Student: Which surface of the target does this nanobody cover?

Tutor: The target is the large ribosomal subunit protein uL30 from Clostridia, and the binder covers a helix, the loops flanking it and the neighbouring strands. Structures and outcomes here are computed, not measured: each mutation's effect is inferred from how a model rates the predicted interface.

Student: The target sequence is: MAETKKPAAKKPAAKKPAVKKAASLTIKLTRSLSGRSEKQIATAQSLGLKKIGDVTVQPDNAQTNGKIAKISHMVLVTKA

The starting nanobody is: QVQLQESGGGSVQAGGSLKLSCAASGRIDFFLEMGWFRQAPGQDREFVATIILSSVTKYADSVKGRFTISRDNAKNTGYLQMNSLKPEDTAVYYCAAALRGAGPDEEGYDYWGQGTQVTVSS

The predicted pose of the binder on its target:
């Protein structure tokens, strides 16, 4: 009878997924939306920015980067 | 209190490549935009490339397709990869950074480096 040792010496696969924490951005509206284009106003509002002093925290990804670029002259951005 | 320091300049033959780096030091907040400008002798300083955050870029037409701007926001470092260099690319290259969007307008940049010489011989 052949002795079959199936190697069960797999390392414990208790590794968590290697999830890099996405960088976050703190975005502050520092200039008024008054007199800006409808697209700029909608972009600011989609980020949660309506009036001077509003602050939002958003992930640092391509969608957020594109929104910030459209209103880049009206915001200050820092890492969260 | 913020200092920008360029590196990677030098001399190269036409068709060659160089990669410029710009490191920020001092008491540093996050820059929304980093850009590269250049000035050849007897010329006004001209826009080369700019990047908002890590992905929204703009290039001067004269370098589009040959130069690539990038940045590492974790290190507050910007880069300019320059390929297929031509003698007309010879200039002092300046790194610039802005807390707000500035685009190609040099007056919109809050901080400037001292410049690094790039010389391209035929």
């Amino acid at each position: 009878m052949a002795e079959t040792k199936k190697p069960a010496a797999k390392k414990p696969a208790a590794k968590k997924p290697a999830v890099k924490k996405a960088a976050s951005l703190t975005i502050k509206l520092t200039r008024s939306l008054s007199g800006r284009s409808e697209k700029q106003i909608a972009t600011a509002q989609s980020l949660g920015l309506k009036k001077i002093g509003d602050v939002t925290v958003q992930p640092d990804n391509a969608q957020t980067n594109g929104k910030i670029a459209k209103i880049s002259h009206m915001v200050l951005v820092t890492k969260a | 209190q913020v200092q920008l320091q360029e590196s990677g300049g030098g001399s190269v033959q036409a068709g060659g490549s160089l990669k410029l780096s710009c490191a920020a030091s001092g008491r540093i907040d996050f820059f929304l935009e980093m850009g590269w400008f250049r000035q050849a002798p007897g010329q006004d300083r001209e826009f080369v490339a700019t990047i908002i955050l890590s992905s929204v870029t703009k290039y001067a037409d004269s370098v589009k397709g040959r130069f690539t701007i990038s940045r590492d926001n974790a290190k507050n470092t910007g880069y300019l990869q320059m390929n297929s260099l031509k003698p007309e690319d010879t200039a002092v290259y300046y790194c610039a950074a802005a807390l707000r969007g500035a685009g190609p307008d040099e007056e919109g940049y809050d901080y400037w480096g001292q410049g690094t010489q790039v010389t391209v011989s035929s």

Numbering is sequential along each chain, with no antibody scheme. What does R100T do in CDR3?

Tutor: The binder's Arg100 hydrogen-bonds to the target's Thr30 and packs against Leu76, but lies near Arg31. The variant ranks better and becomes the reference. Thr100 only grazes the target's Ser72 and Val75, while the binder's Ser54 gains hydrogen bonds to Asn65. Relief of repulsion between the arginines probably outweighs the lost contacts.

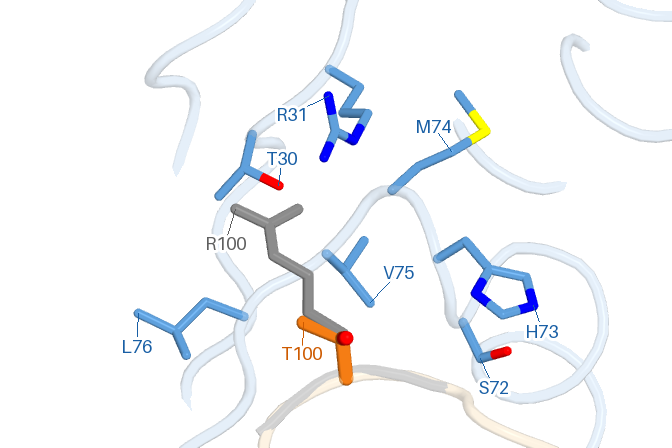
R100T near Thr30, Arg31 and Leu76, with the old side chain gray, the new one orange and target residues blue. Here and below, any dashes link polar atoms that lie close in one sampled model; the discussion ignores those that don't recur across predictions.

Student: In CDR2, Ser55 hydrogen-bonds to the target's Asn65. What about S55D?

Tutor: Predicted binding is much weaker, and the model cannot place the binder reliably. A negative charge may be unwelcome so near the target's Asp60.

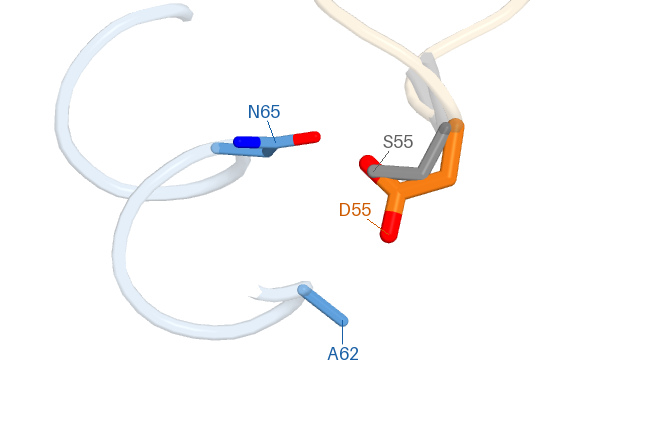
S55D laid onto the earlier pose, with Ala62 and Asn65.

Student: Val56 rests against the target's Asn65 and Ala69. How does V56I fare?

Tutor: The modelled interface deteriorates. Isoleucine keeps both contacts and also reaches Gly66, so the contacts alone don't explain it. Perhaps the extra carbon crowds the helix.

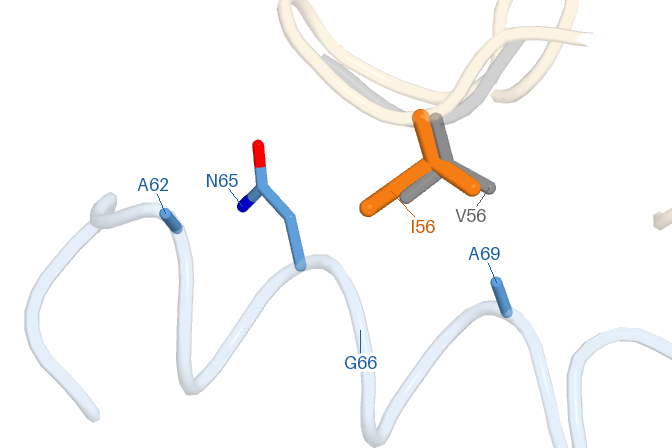
V56I beside Asn65, Gly66 and Ala69.

Student: Gly101 in CDR3 makes a backbone-to-backbone hydrogen bond with the target's Ser72. What happens with G101Q?

Tutor: It ranks far worse, with no dependable pose. Such a close approach of two backbones may leave little room for a side chain.

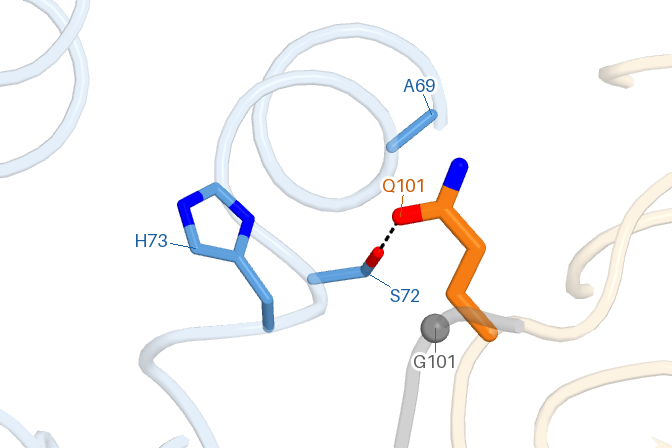
G101Q with Ala69, Ser72 and His73.

Student: Leu53 in CDR2 packs against the target's Leu25, Asn65 and Ile68. What does L53G do?

Tutor: Predicted affinity decreases sharply, and the binding position becomes uncertain. Glycine presumably leaves that largely hydrophobic patch uncovered and loosens the loop.

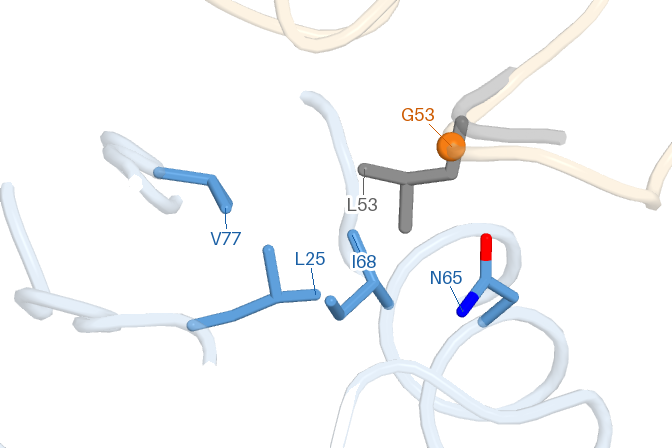
L53G facing Leu25, Asn65 and Ile68.

Student: And L53Y, against the same patch?

Tutor: That variant is far less likely to bind, by the model, which finds no convincing placement. The aromatic ring is probably too bulky for the space.

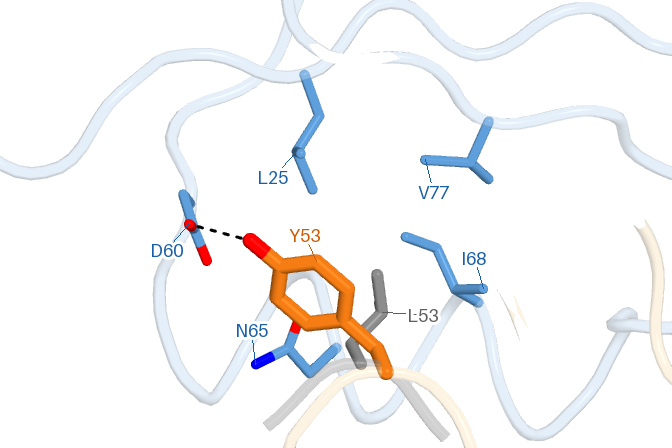
L53Y among Leu25, Asp60, Asn65 and Ile68.

Student: Ser54 hydrogen-bonds to the target's Asn65, through both backbone and side chain. How about S54T?

Tutor: Predicted binding is about the same, so the reference keeps serine. Threonine preserves both bonds, and the binder's Leu32 picks up a contact with Ile68. The added methyl seems merely tolerated.

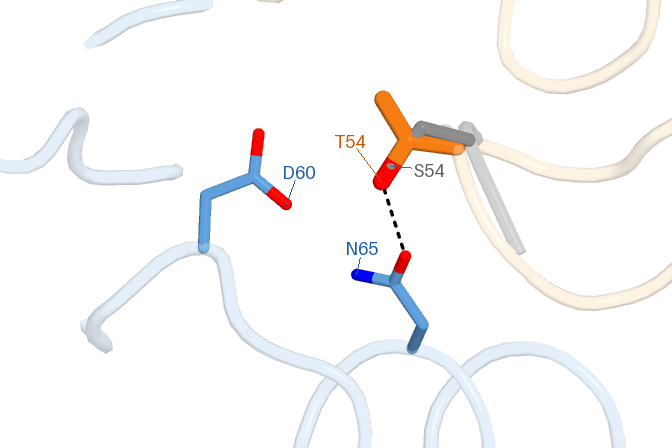
S54T next to Asp60 and Asn65.

Student: Back at Gly101 and its backbone bond to the target's Ser72, what does G101K give?

Tutor: The modelled interface deteriorates badly, leaving no trustworthy pose. Charged lysine fares like neutral glutamine, which suggests a problem of space or backbone shape.

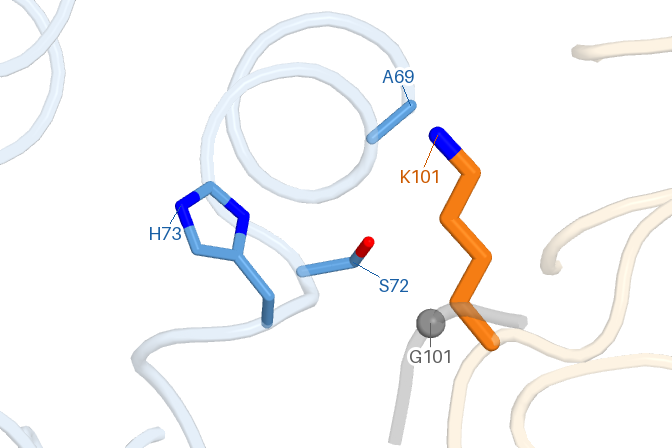
G101K with Ala69, Ser72 and His73.

Student: What about L53V, where leucine meets the target's Leu25, Asn65 and Ile68?

Tutor: Predicted affinity increases greatly, and this becomes the reference, with Thr100 retained. Valine keeps all three contacts. The binder's Phe30 now reaches Leu25, its Leu32 packs against Ile68, and its Ser54 trades one bond to Asn65 for one to Asp60. A compact hydrophobic side chain probably covers the patch while letting its neighbours settle closer, a balance that glycine and tyrosine would miss.

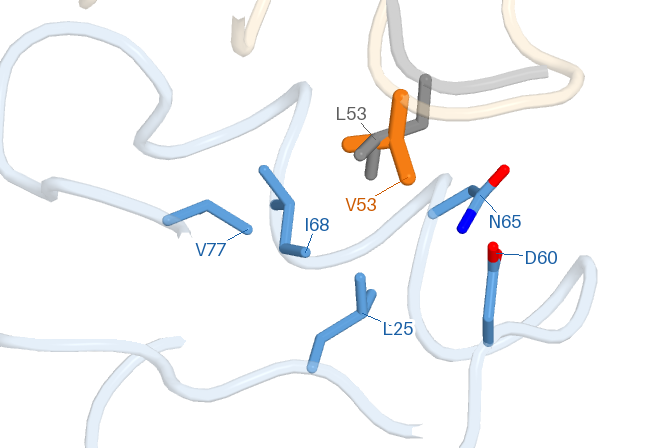
L53V against Leu25, Asn65 and Ile68.

Student: Gly101 still bonds to the backbone of the target's Ser72. How does G101L do?

Tutor: It ranks far worse, without a reliable pose. Polar, charged and hydrophobic replacements all fare alike, so the site probably needs glycine's small size or flexibility, though all three are fairly large.

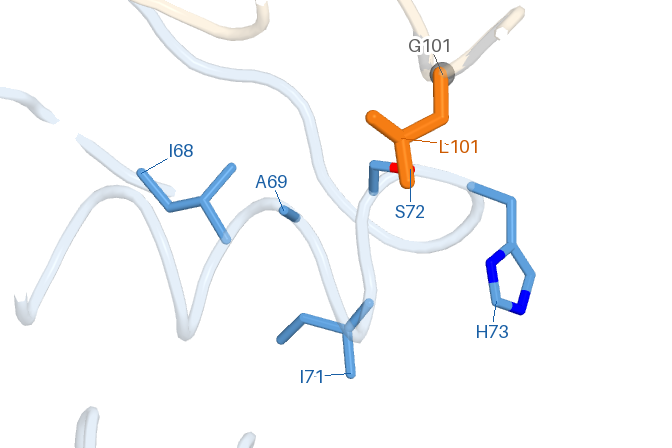
G101L laid onto the earlier pose, with Ile68, Ala69, Ser72 and His73.

Student: Ser55 now bonds to the target's Asn65 through backbone and side chain. What does S55F do?

Tutor: Predicted binding is stronger, and Phe55 is carried into the reference. It keeps the backbone bond and lies against the target's Asp60, Asn61 and Asn65. A broad, uncharged ring apparently gains more from covering these polar residues than serine's hydroxyl provides, without the charge that aspartate brings.

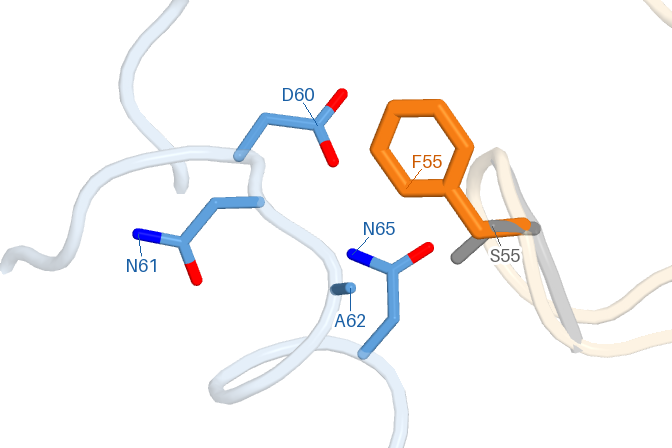
S55F beside Asp60, Asn61 and Asn65.

Student: In CDR1, Asp29 sits against the target's Lys79. What about D29Q?

Tutor: By the model, the variant is much less likely to bind. Gln29 makes no lasting contact with the target, although the binder's Leu32 gains one with Ser72. Losing a negative charge beside lysine is a plausible cause, even though no salt bridge is modelled there.

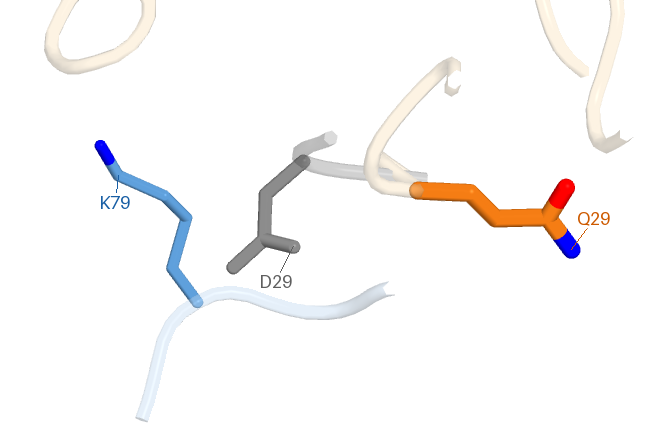
D29Q near Lys79.

Student: Ser54 bonds to the target's Asp60 and, through the backbone, to Asn65. How does S54N compare?

Tutor: Predicted affinity decreases. Both bonds survive and the binder's Phe55 gains Ala62, but its Leu32 leaves Ile68 for Ser72. The longer side chain may shift the binder enough to cost that hydrophobic contact.

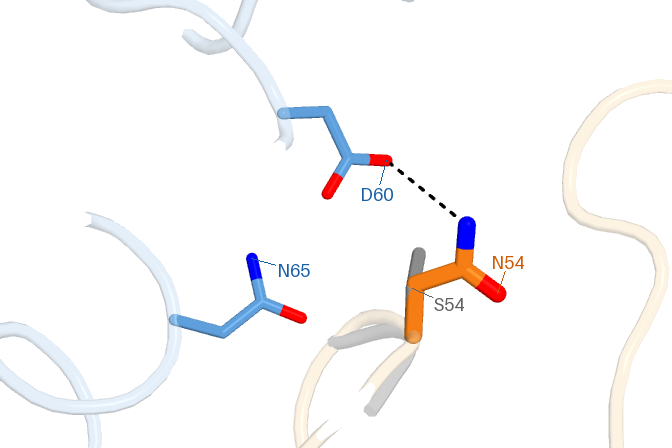
S54N next to Asp60 and Asn65.

Student: Ile52 in CDR2 packs against the target's Ala69. What happens with I52N?

Tutor: Predicted binding is far weaker, and no pose is convincing. A polar amide is probably a poor partner for alanine's methyl group, and isoleucine may also support the loop.

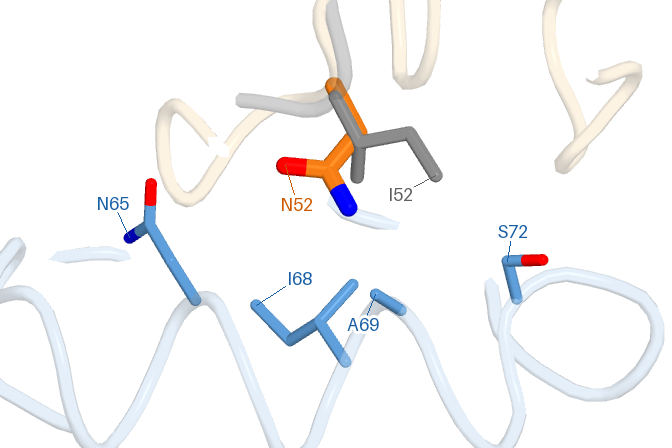
I52N laid onto the earlier pose, with Asn65, Ile68 and Ala69.

Student: Phe55 covers the target's Asp60, Asn61 and Asn65, with a backbone bond to the last. What does F55P do?

Tutor: The variant ranks much worse and cannot be placed with confidence. Proline removes the aromatic surface, lacks a backbone NH to donate and may bend the loop out of shape.

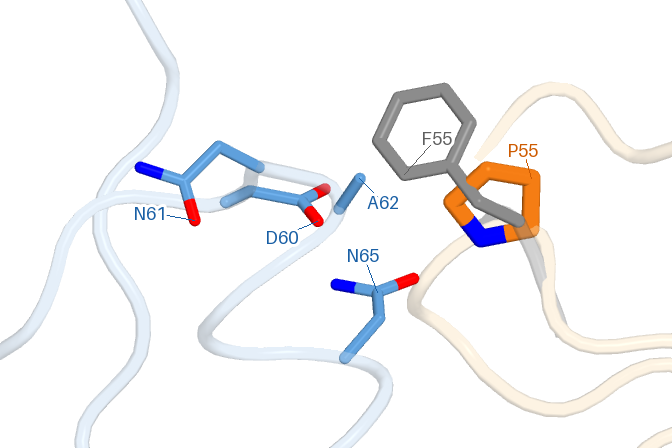
F55P laid onto the earlier pose, with Asp60, Asn61 and Asn65.

Student: And V56P, where valine touches the target's Asn65 and Ala69?

Tutor: The modelled interface deteriorates severely, with no dependable pose. Proline is close to valine in size, so its backbone constraint is the likelier cause. Together with isoleucine, it suggests a site sensitive to shape.

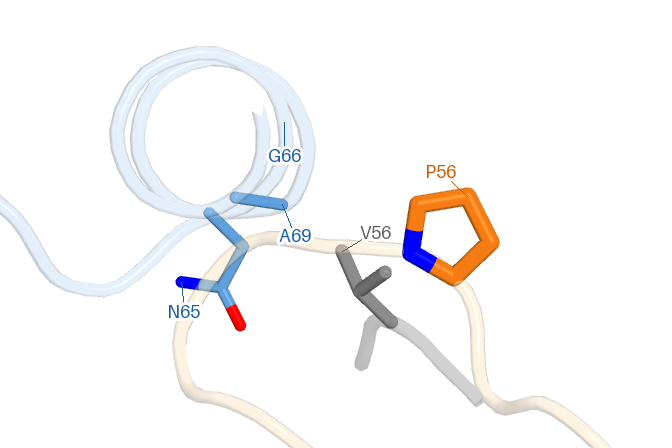
V56P laid onto the earlier pose, with Asn65, Gly66 and Ala69.

Student: Which design is best overall?

Tutor: R100T+L53V+S55F, which ranks far better than the start and has a confidently predicted interface.

Its sequence is: QVQLQESGGGSVQAGGSLKLSCAASGRIDFFLEMGWFRQAPGQDREFVATIIVSFVTKYADSVKGRFTISRDNAKNTGYLQMNSLKPEDTAVYYCAAALTGAGPDEEGYDYWGQGTQVTVSS

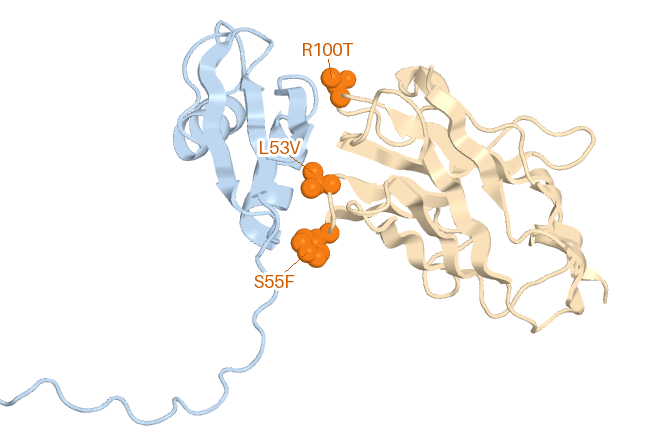
The final complex, with the target pale blue, the binder pale orange and the mutated side chains as orange spheres.

Student: So what does this target want from a binder?

Tutor: The predictions favor a closely fitted CDR2 on the target's helix: hydrophobic Ile52 and Val56 at Ala69, compact Val53 at Leu25 and Ile68, a small hydroxyl residue at 54 near Asp60 and Asn65, and aromatic Phe55 over Asp60, Asn61 and Asn65.

In CDR1 they favor Asp29 beside the target's Lys79. The binder's Phe30 and Leu32 add hydrophobic packing around Val77, and its framework Asn73 makes a backbone bond to Lys79, though these three are untested. In CDR3 they favor short, neutral Thr100 and Gly101, with its backbone bonds to the target's Ser72 and His73.

They disfavor arginine near the target's Arg31 and, on the binder, glutamine at 29, a polar amide at 52, glycine or a bulky ring at 53, longer side chains at 54 or 56, aspartate at 55, proline at 55 or 56, and large side chains at 101.